Design review of a minibinder against a DUF2147 domain-containing protein

Target sequence: MRGALAILLLIAASPQPALAKSDEARIAGQWSFTADLDVDCSFGGTAHLEHVGDGKYVGELTARQSCDLLEEDYLVRQDCKANLFGDQVSVRCRIVEFINGFGSEFYYPDNFTLTISSTTRMYGALVSSGEANPAEWKRAEGGIS

Starting binder sequence: MNKRLRELPRENVSAFLPRGLPTEELLARVRLAAFMALTVQGDPDLTERVFDTAIRLNPEHREAIEEVRAKFRRYIEEERRRRA

Folding the sequences together gives this model.
Amino acid sequence: MRGALAILLLIAASPQPALAKSDEARIAGQWSFTADLDVDCSFGGTAHLEHVGDGKYVGELTARQSCDLLEEDYLVRQDCKANLFGDQVSVRCRIVEFINGFGSEFYYPDNFTLTISSTTRMYGALVSSGEANPAEWKRAEGGIS
Amino acid sequence: MNKRLRELPRENVSAFLPRGLPTEELLARVRLAAFMALTVQGDPDLTERVFDTAIRLNPEHREAIEEVRAKFRRYIEEERRRRA
């Protein structure tokens, strides 16, 4: 007799990694960062990341660069997106405001590639025009940095 | 080198330093252009060309531009030694 049927198509849902919710929110919160530049400049700042699902984060970042030969510091506020995959973090930013700094059209957004080393530390690089500088993110306490 | 900033286009130095700017803006442009030429590009000859071009286009500001050049001079010399 006739039976029809069924189809269950084979694409079962791919198994998604069964991340605990705390694992997906793993880099949320307040951070301070620094990077080692090759010149007489210091670089650092703060960031806040919020989890928005599926290893994705949004946030804001403020960076300061102080250089001996420039009269004014750069102080640059940026909006960012971050993606977490395994222990790797990619942070991509766009500039929202130059709080201070001359020549804004010459300043690259501050992007990072980082590896999580603990709940309070990430290490990697500040990435700009194809060059990278060593960078570190430390979880901030109290939101000061 | 400081890759937080873009490179100064070598063929565009004069367009960055036009006549008629207010003094403070001109000097800020001179510092920035020289900084990019020296520390992003590592080019002391381009750095000197920034100052020479600024003076040529803005001769009424020669003394102020030379004061900026004087602050750069030891860094220019250091970069020349590193390249030698």
């Amino acid at each position: 007799m006739r039976g029809a049927l069924a189809i269950l198509l084979l694409i079962a849902a791919s198994p998604q990694p069964a991340l605990a919710k705390s694992d997906e929110a793993r880099i949320a919160g307040q951070w301070s960062f620094t990077a080692d530049l090759d010149v007489d400049c210091s670089f650092g700042g703060t960031a806040h990341l919020e989890h928005v699902g599926d290893g994705k984060y949004v946030g804001e970042l403020t960076a300061r660069q102080s250089c001996d030969l420039l009269e004014e510091d750069y102080l640059v506020r940026q909006d960012c997106k971050a993606n977490l995959f395994g222990d790797q973090v990619s942070v991509r930013c766009r500039i929202v405001e130059f709080i201070n700094g001359f020549g804004s059209e010459f300043y690259y957004p501050d992007n990072f590639t980082l590896t999580i080393s603990s709940t309070t530390r990430m290490y990697g690089a500040l990435v700009s025009s194809g060059e990278a500088n060593p960078a570190e993110w430390k979880r901030a306490e109290g939101g000061i940095s | 080198m400081n890759k937080r900033l873009r490179e100064l286009p070598r063929e565009n130095v004069s367009a960055f330093l036009p006549r008629g700017l207010p003094t403070e803006e001109l000097l800020a442009r001179v510092r920035l252009a020289a900084f990019m030429a020296l520390t992003v590009q590592g080019d002391p000859d381009l750095t000197e060309r920034v100052f020479d071009t600024a003076i040529r286009l803005n001769p009424e500001h020669r003394e102020a531009i030379e004061e900026v050049r004087a602050k750069f001079r030891r860094y220019i010399e250091e970069e020349r030694r590193r390249r030698a």

All structures and binding effects described here were predicted by computation, and none was measured.

Step 1. The first replacement was E78R, and predicted binding improved. In the binder's helix 4, E78 had no lasting contact with the target, whereas R78 formed a salt bridge with target D40. Offering a positive charge to this acidic loop probably explained the gain, although binder K3 and R4 also picked up contacts. E78R was carried forward.

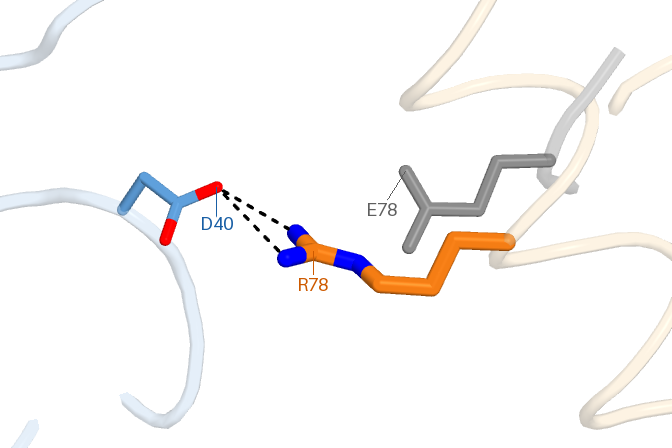
E78R beside target D40, with the old side chain in gray, the new one in orange and target residues in blue. These views use one predicted model apiece and draw its polar contacts as dashes; the discussion ignores those that don't recur across predictions.

Step 2. The L5F replacement boosted predicted affinity for the target. In the binder's N-terminal loop, both side chains lay against target Y74 and Y107, so the larger, aromatic ring may simply have fitted these tyrosines better. Binder R4 also gained a hydrogen bond to target S128. L5F joined the running best.

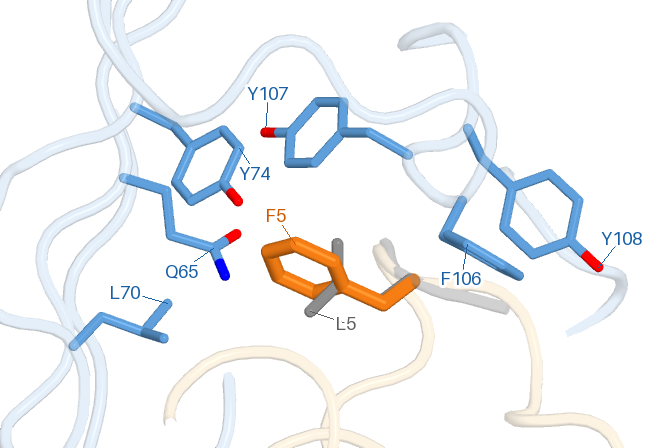
L5F among target Y74, F106, Y107 and Y108.

Step 3. With K3W, E25F and F72V together, predicted affinity came back sharply down. In the binder, loop residue K3 had rested on target E131, E25 in helix 2 had grazed target F102, and F72 in helix 4 had covered target L69. The variant could not be placed reliably, leaving the cause unresolved, and it was dropped.

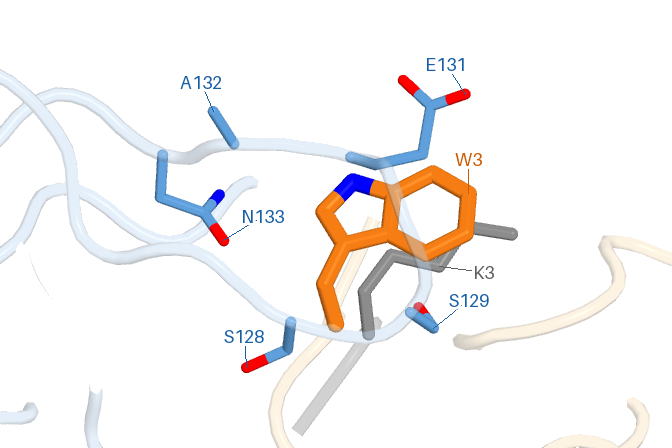
K3W near target S128, S129 and E131.

Step 4. Adding K71R to the binder made no appreciable difference to modelled binding. Lysine and arginine at this helix 4 position each formed a salt bridge with target E71, suggesting that either positive side chain served. K71 stayed.

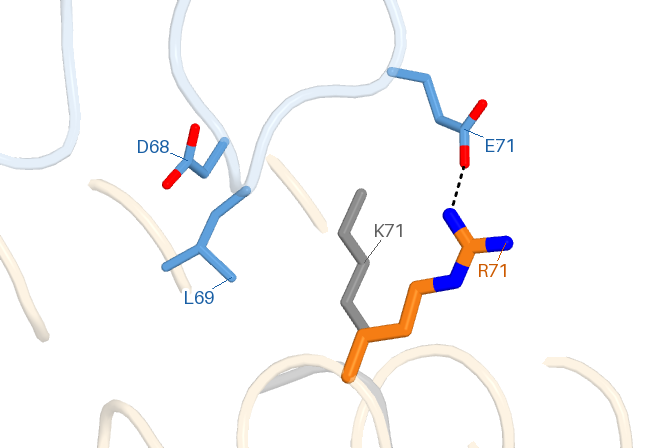
K71R beside target D68, L69 and E71.

Step 5. The next replacements were N2Q, F5M and R78G, and predicted binding worsened greatly. Binder Q2 still reached target Q65, through a backbone hydrogen bond, but M5 lost the packing against target Y74 and Y107, and G78 lost the salt bridge to target D40. Both losses plausibly mattered, though their shares could not be separated. None was kept.

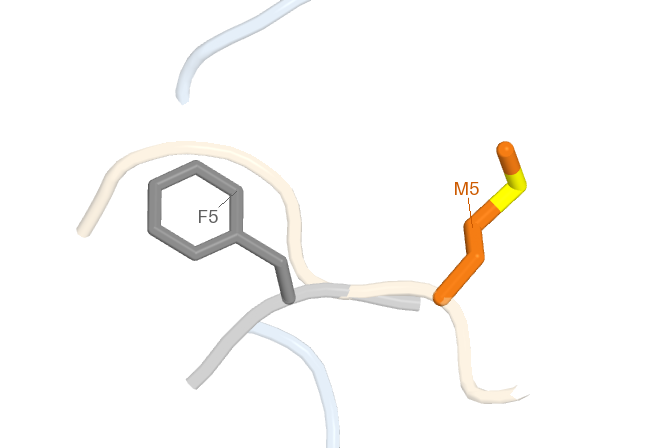
F5M, with the old binder laid onto the new pose.

Step 6. The M1I, E7P and R31E replacements severely compromised predicted affinity and were discarded. Binder loop residues M1 and E7 had only brushed the target, while R31 in helix 2 had formed a salt bridge with target E71. Charge repulsion from E31 or a loop constrained by proline might have contributed, but no dependable pose emerged to support either idea.

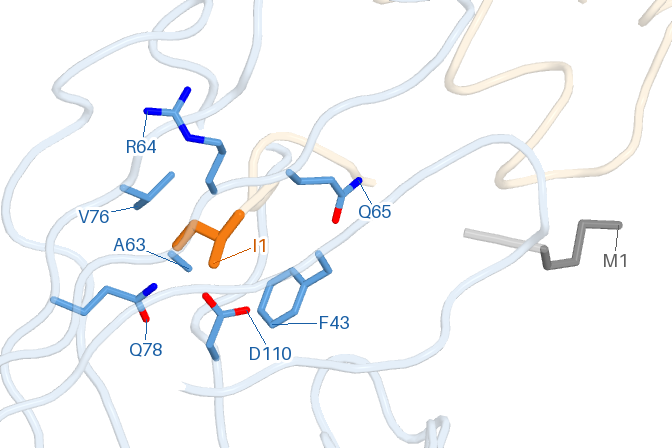
M1I laid onto the earlier design's pose, near target F43, Q65 and D110.

Step 7. For T47V, E67R and Y75H, predicted affinity was essentially flat. Binder positions 47 and 67 made no persistent target contact before or after. In helix 4, H75 still lay against target D40 and L69, but traded the tyrosine's hydrogen bond to target D68 for one to D40, perhaps an even exchange. The running best stood.

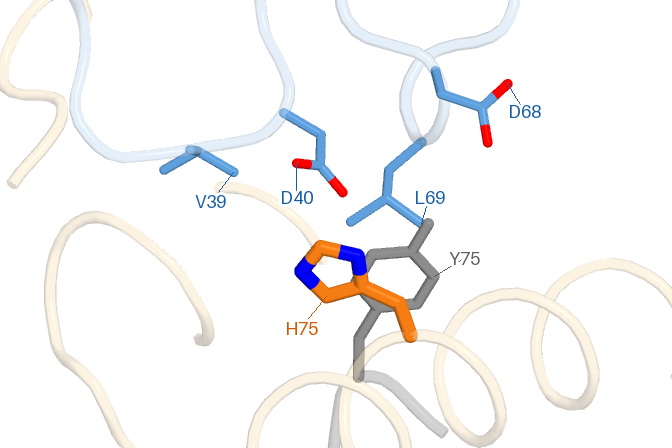
Y75H beside target V39, D40, D68 and L69.

Step 8. Introducing F72D made modelled binding far weaker. F72 in the binder's helix 4 had sat against target L69, and the variant had no trustworthy pose. A short, charged aspartate was presumably a poor partner for leucine, and it might also have disturbed the binder's fold. F72 was retained.

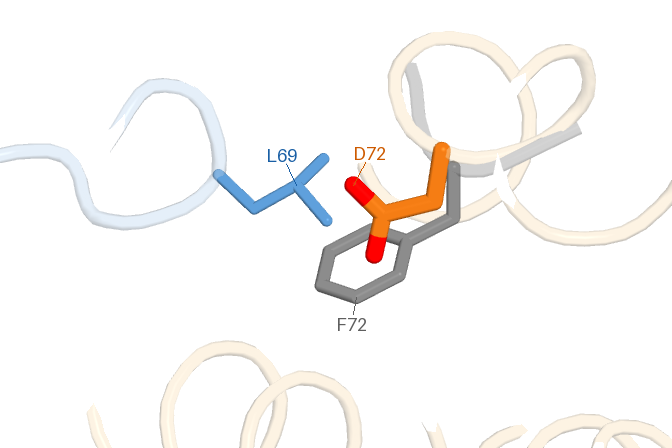
F72D laid onto the earlier design's pose, beside target L69.

Step 9. This step combined S14E, A28K and L46H, and predicted binding improved. In the binder's helix 2, K28 kept alanine's contact with target F102 and added a salt bridge to target E72. Binder L8 and L32 also settled against target F106. Binder positions 14 and 46 held no steady contacts, making A28K the likeliest contributor, though it was never tested alone. All three entered the running best.

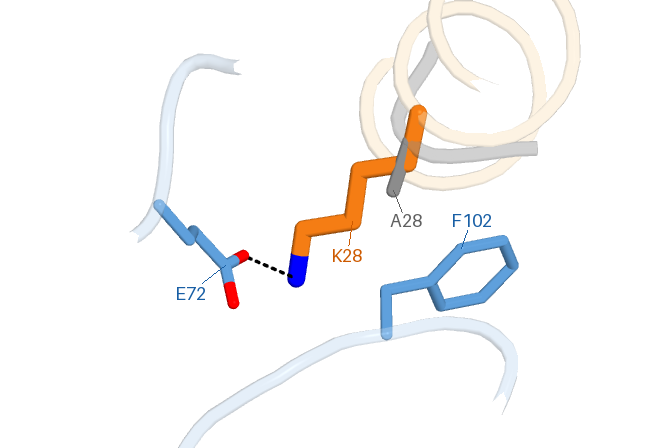
A28K with target E72 and F102.

Step 10. The R4M replacement largely spared predicted affinity. This binder loop position lost its salt bridge to target D110 and hydrogen bonds to target P109 and S128. Methionine preserved the backbone pairing with target Y108 and the packing against target Y107 and L126, which may have mattered more than the charge. R4 stayed.

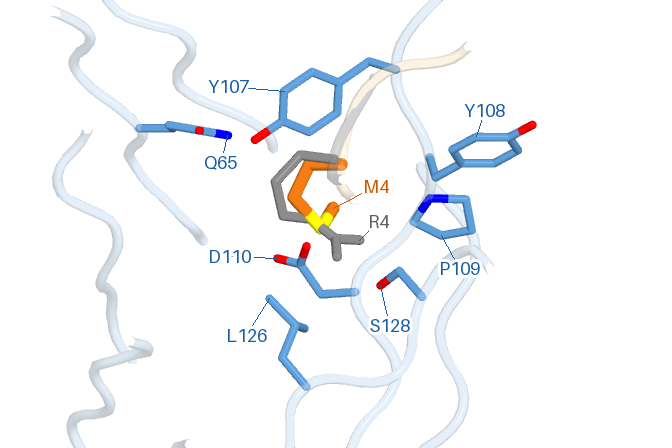
R4M among target Y107, Y108, D110 and L126.

Step 11. With E79R, computed affinity came back about level. E79 in the binder's helix 4 had no regular target partner, while R79 formed a salt bridge with target D38. Binder N2 and Y75 lost their hydrogen bonds to target Q65 and D68, respectively, possibly offsetting the gain. E79R was not adopted.

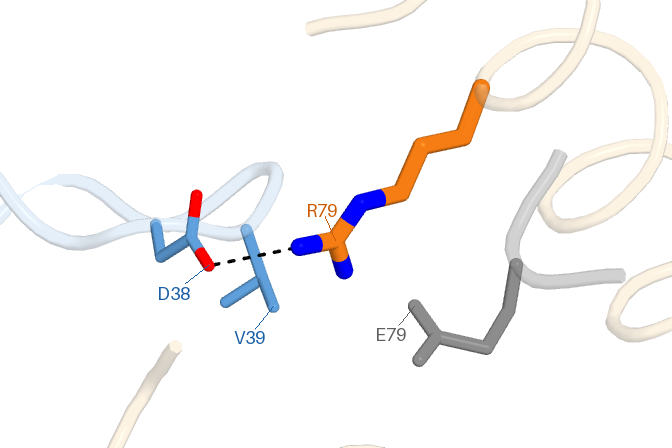
E79R near target D38 and V39, with the old binder laid onto the new pose.

Step 12. Putting F35L into the binder made predicted binding weaker. From helix 2, F35 had spanned target C41, C67, L69 and L70. Leucine reached only L69 and L70, apparently being too small to cover the whole nonpolar patch. F35 was kept.

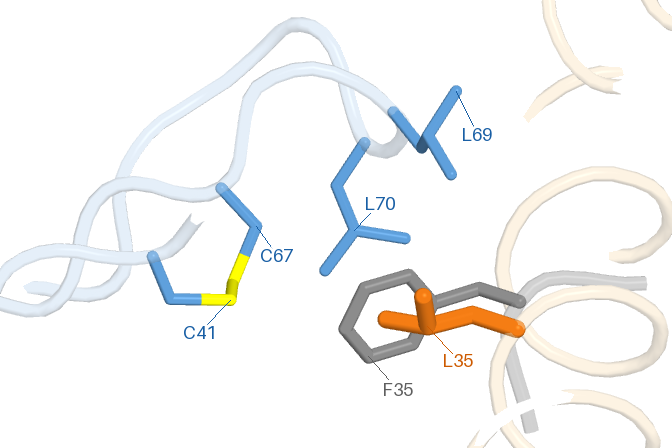
F35L facing target C41, C67, L69 and L70.

Step 13. The replacement examined here was R6T, and predicted binding held. In the binder's loop, threonine lost a hydrogen bond to the backbone of target Y107. It kept the backbone pairing with target F106 and the packing against target F106 and Y108, which seemed sufficient. The running best was unchanged.

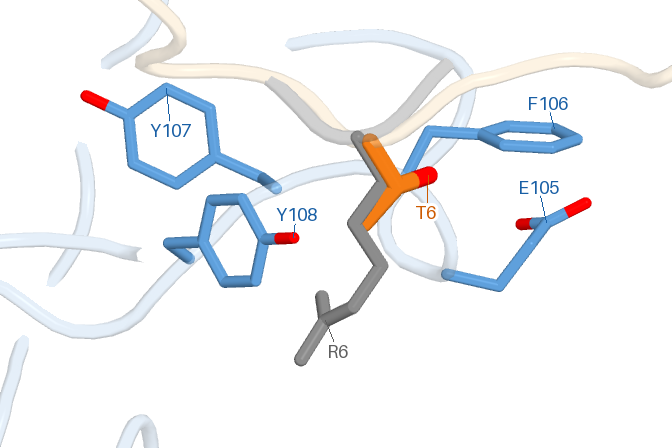
R6T alongside target E105, F106, Y107 and Y108.

Step 14. The L8A replacement compromised predicted affinity. Binder loop residue L8 had leaned on target F106, and alanine made no lasting contact. Binder F5 gained contact with that ring, but this apparently did not make up for the missing leucine and the contacts lost by binder R6 and Y75. L8 remained.

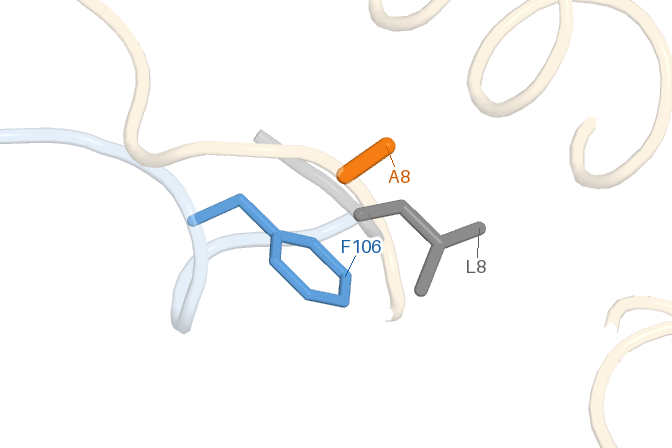
L8A next to target F106.

Step 15. For F35M, predicted affinity was down. Methionine in the binder's helix 2 touched only target L70, giving up C41, C67 and L69. Together with step 12, this suggested that the patch needed the breadth of a ring as well as a nonpolar side chain. F35 again stayed.

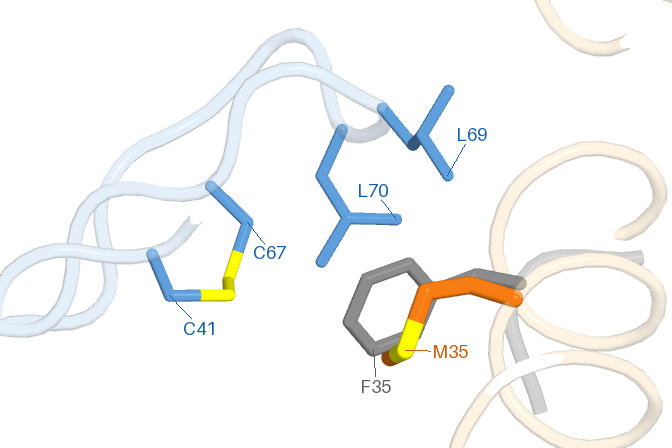
F35M facing target C41, C67, L69 and L70.

Step 16. Adding F5P to the binder made modelled binding weaker. Proline left target Y74 and Y107 and only skimmed target Y108 and S129. Nearby binder residues N2 and K3 lost hydrogen bonds too, suggesting that proline also distorted the loop. It was not carried forward.

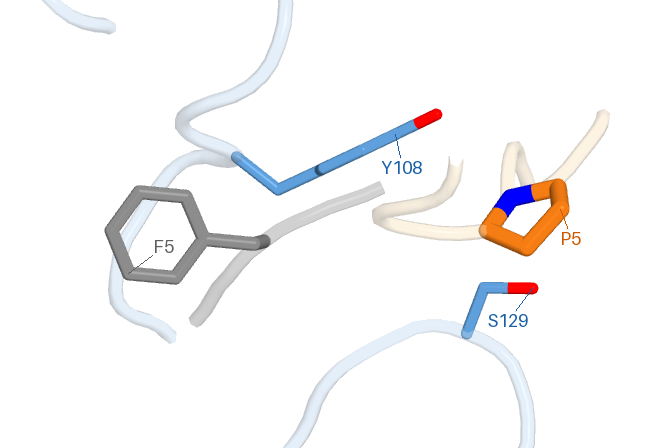
F5P near target Y108 and S129, with the old binder laid onto the new pose.

The best design overall came from step 9 and carried L5F, S14E, A28K, L46H and E78R. It was predicted to bind far better than the starting design, and its interface was modelled with confidence.

Final binder sequence: MNKRFRELPRENVEAFLPRGLPTEELLKRVRLAAFMALTVQGDPDHTERVFDTAIRLNPEHREAIEEVRAKFRRYIERERRRRA

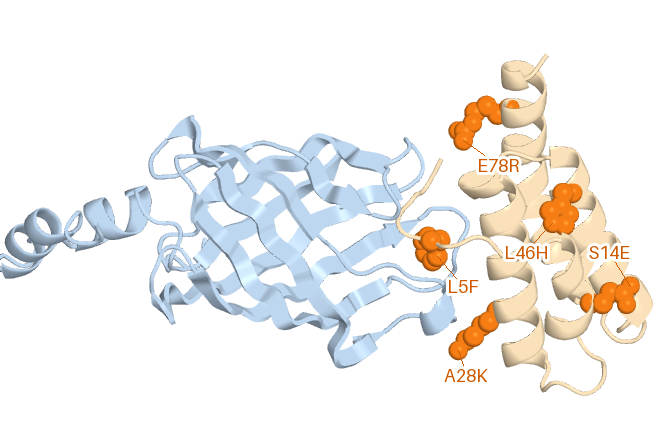
The whole final complex, with the target in pale blue, the binder in pale orange and side chains that differ from the start as orange spheres.

The predictions favored a binder that covered the target's nonpolar patches with large side chains: F5 on target Y74 and Y107, L8 on target F106, F35 across target C41, C67, L69 and L70, and F72 on target L69. Phenylalanine outperformed leucine at both binder positions 5 and 35. They also favored positive charge facing certain acidic residues, most clearly R78 at target D40 and probably K28 at target E72, although a further salt bridge to target D38 brought no net gain.

Binder positions 4 and 6 tolerated uncharged replacements that preserved their backbone pairing with target Y108 and F106. The changes to avoid, by these predictions, were shortening L8, removing the ring of F35, and placing proline at position 5 or aspartate at position 72. Reversing the charge of binder R31 was also suspect, though it was tried only in combination.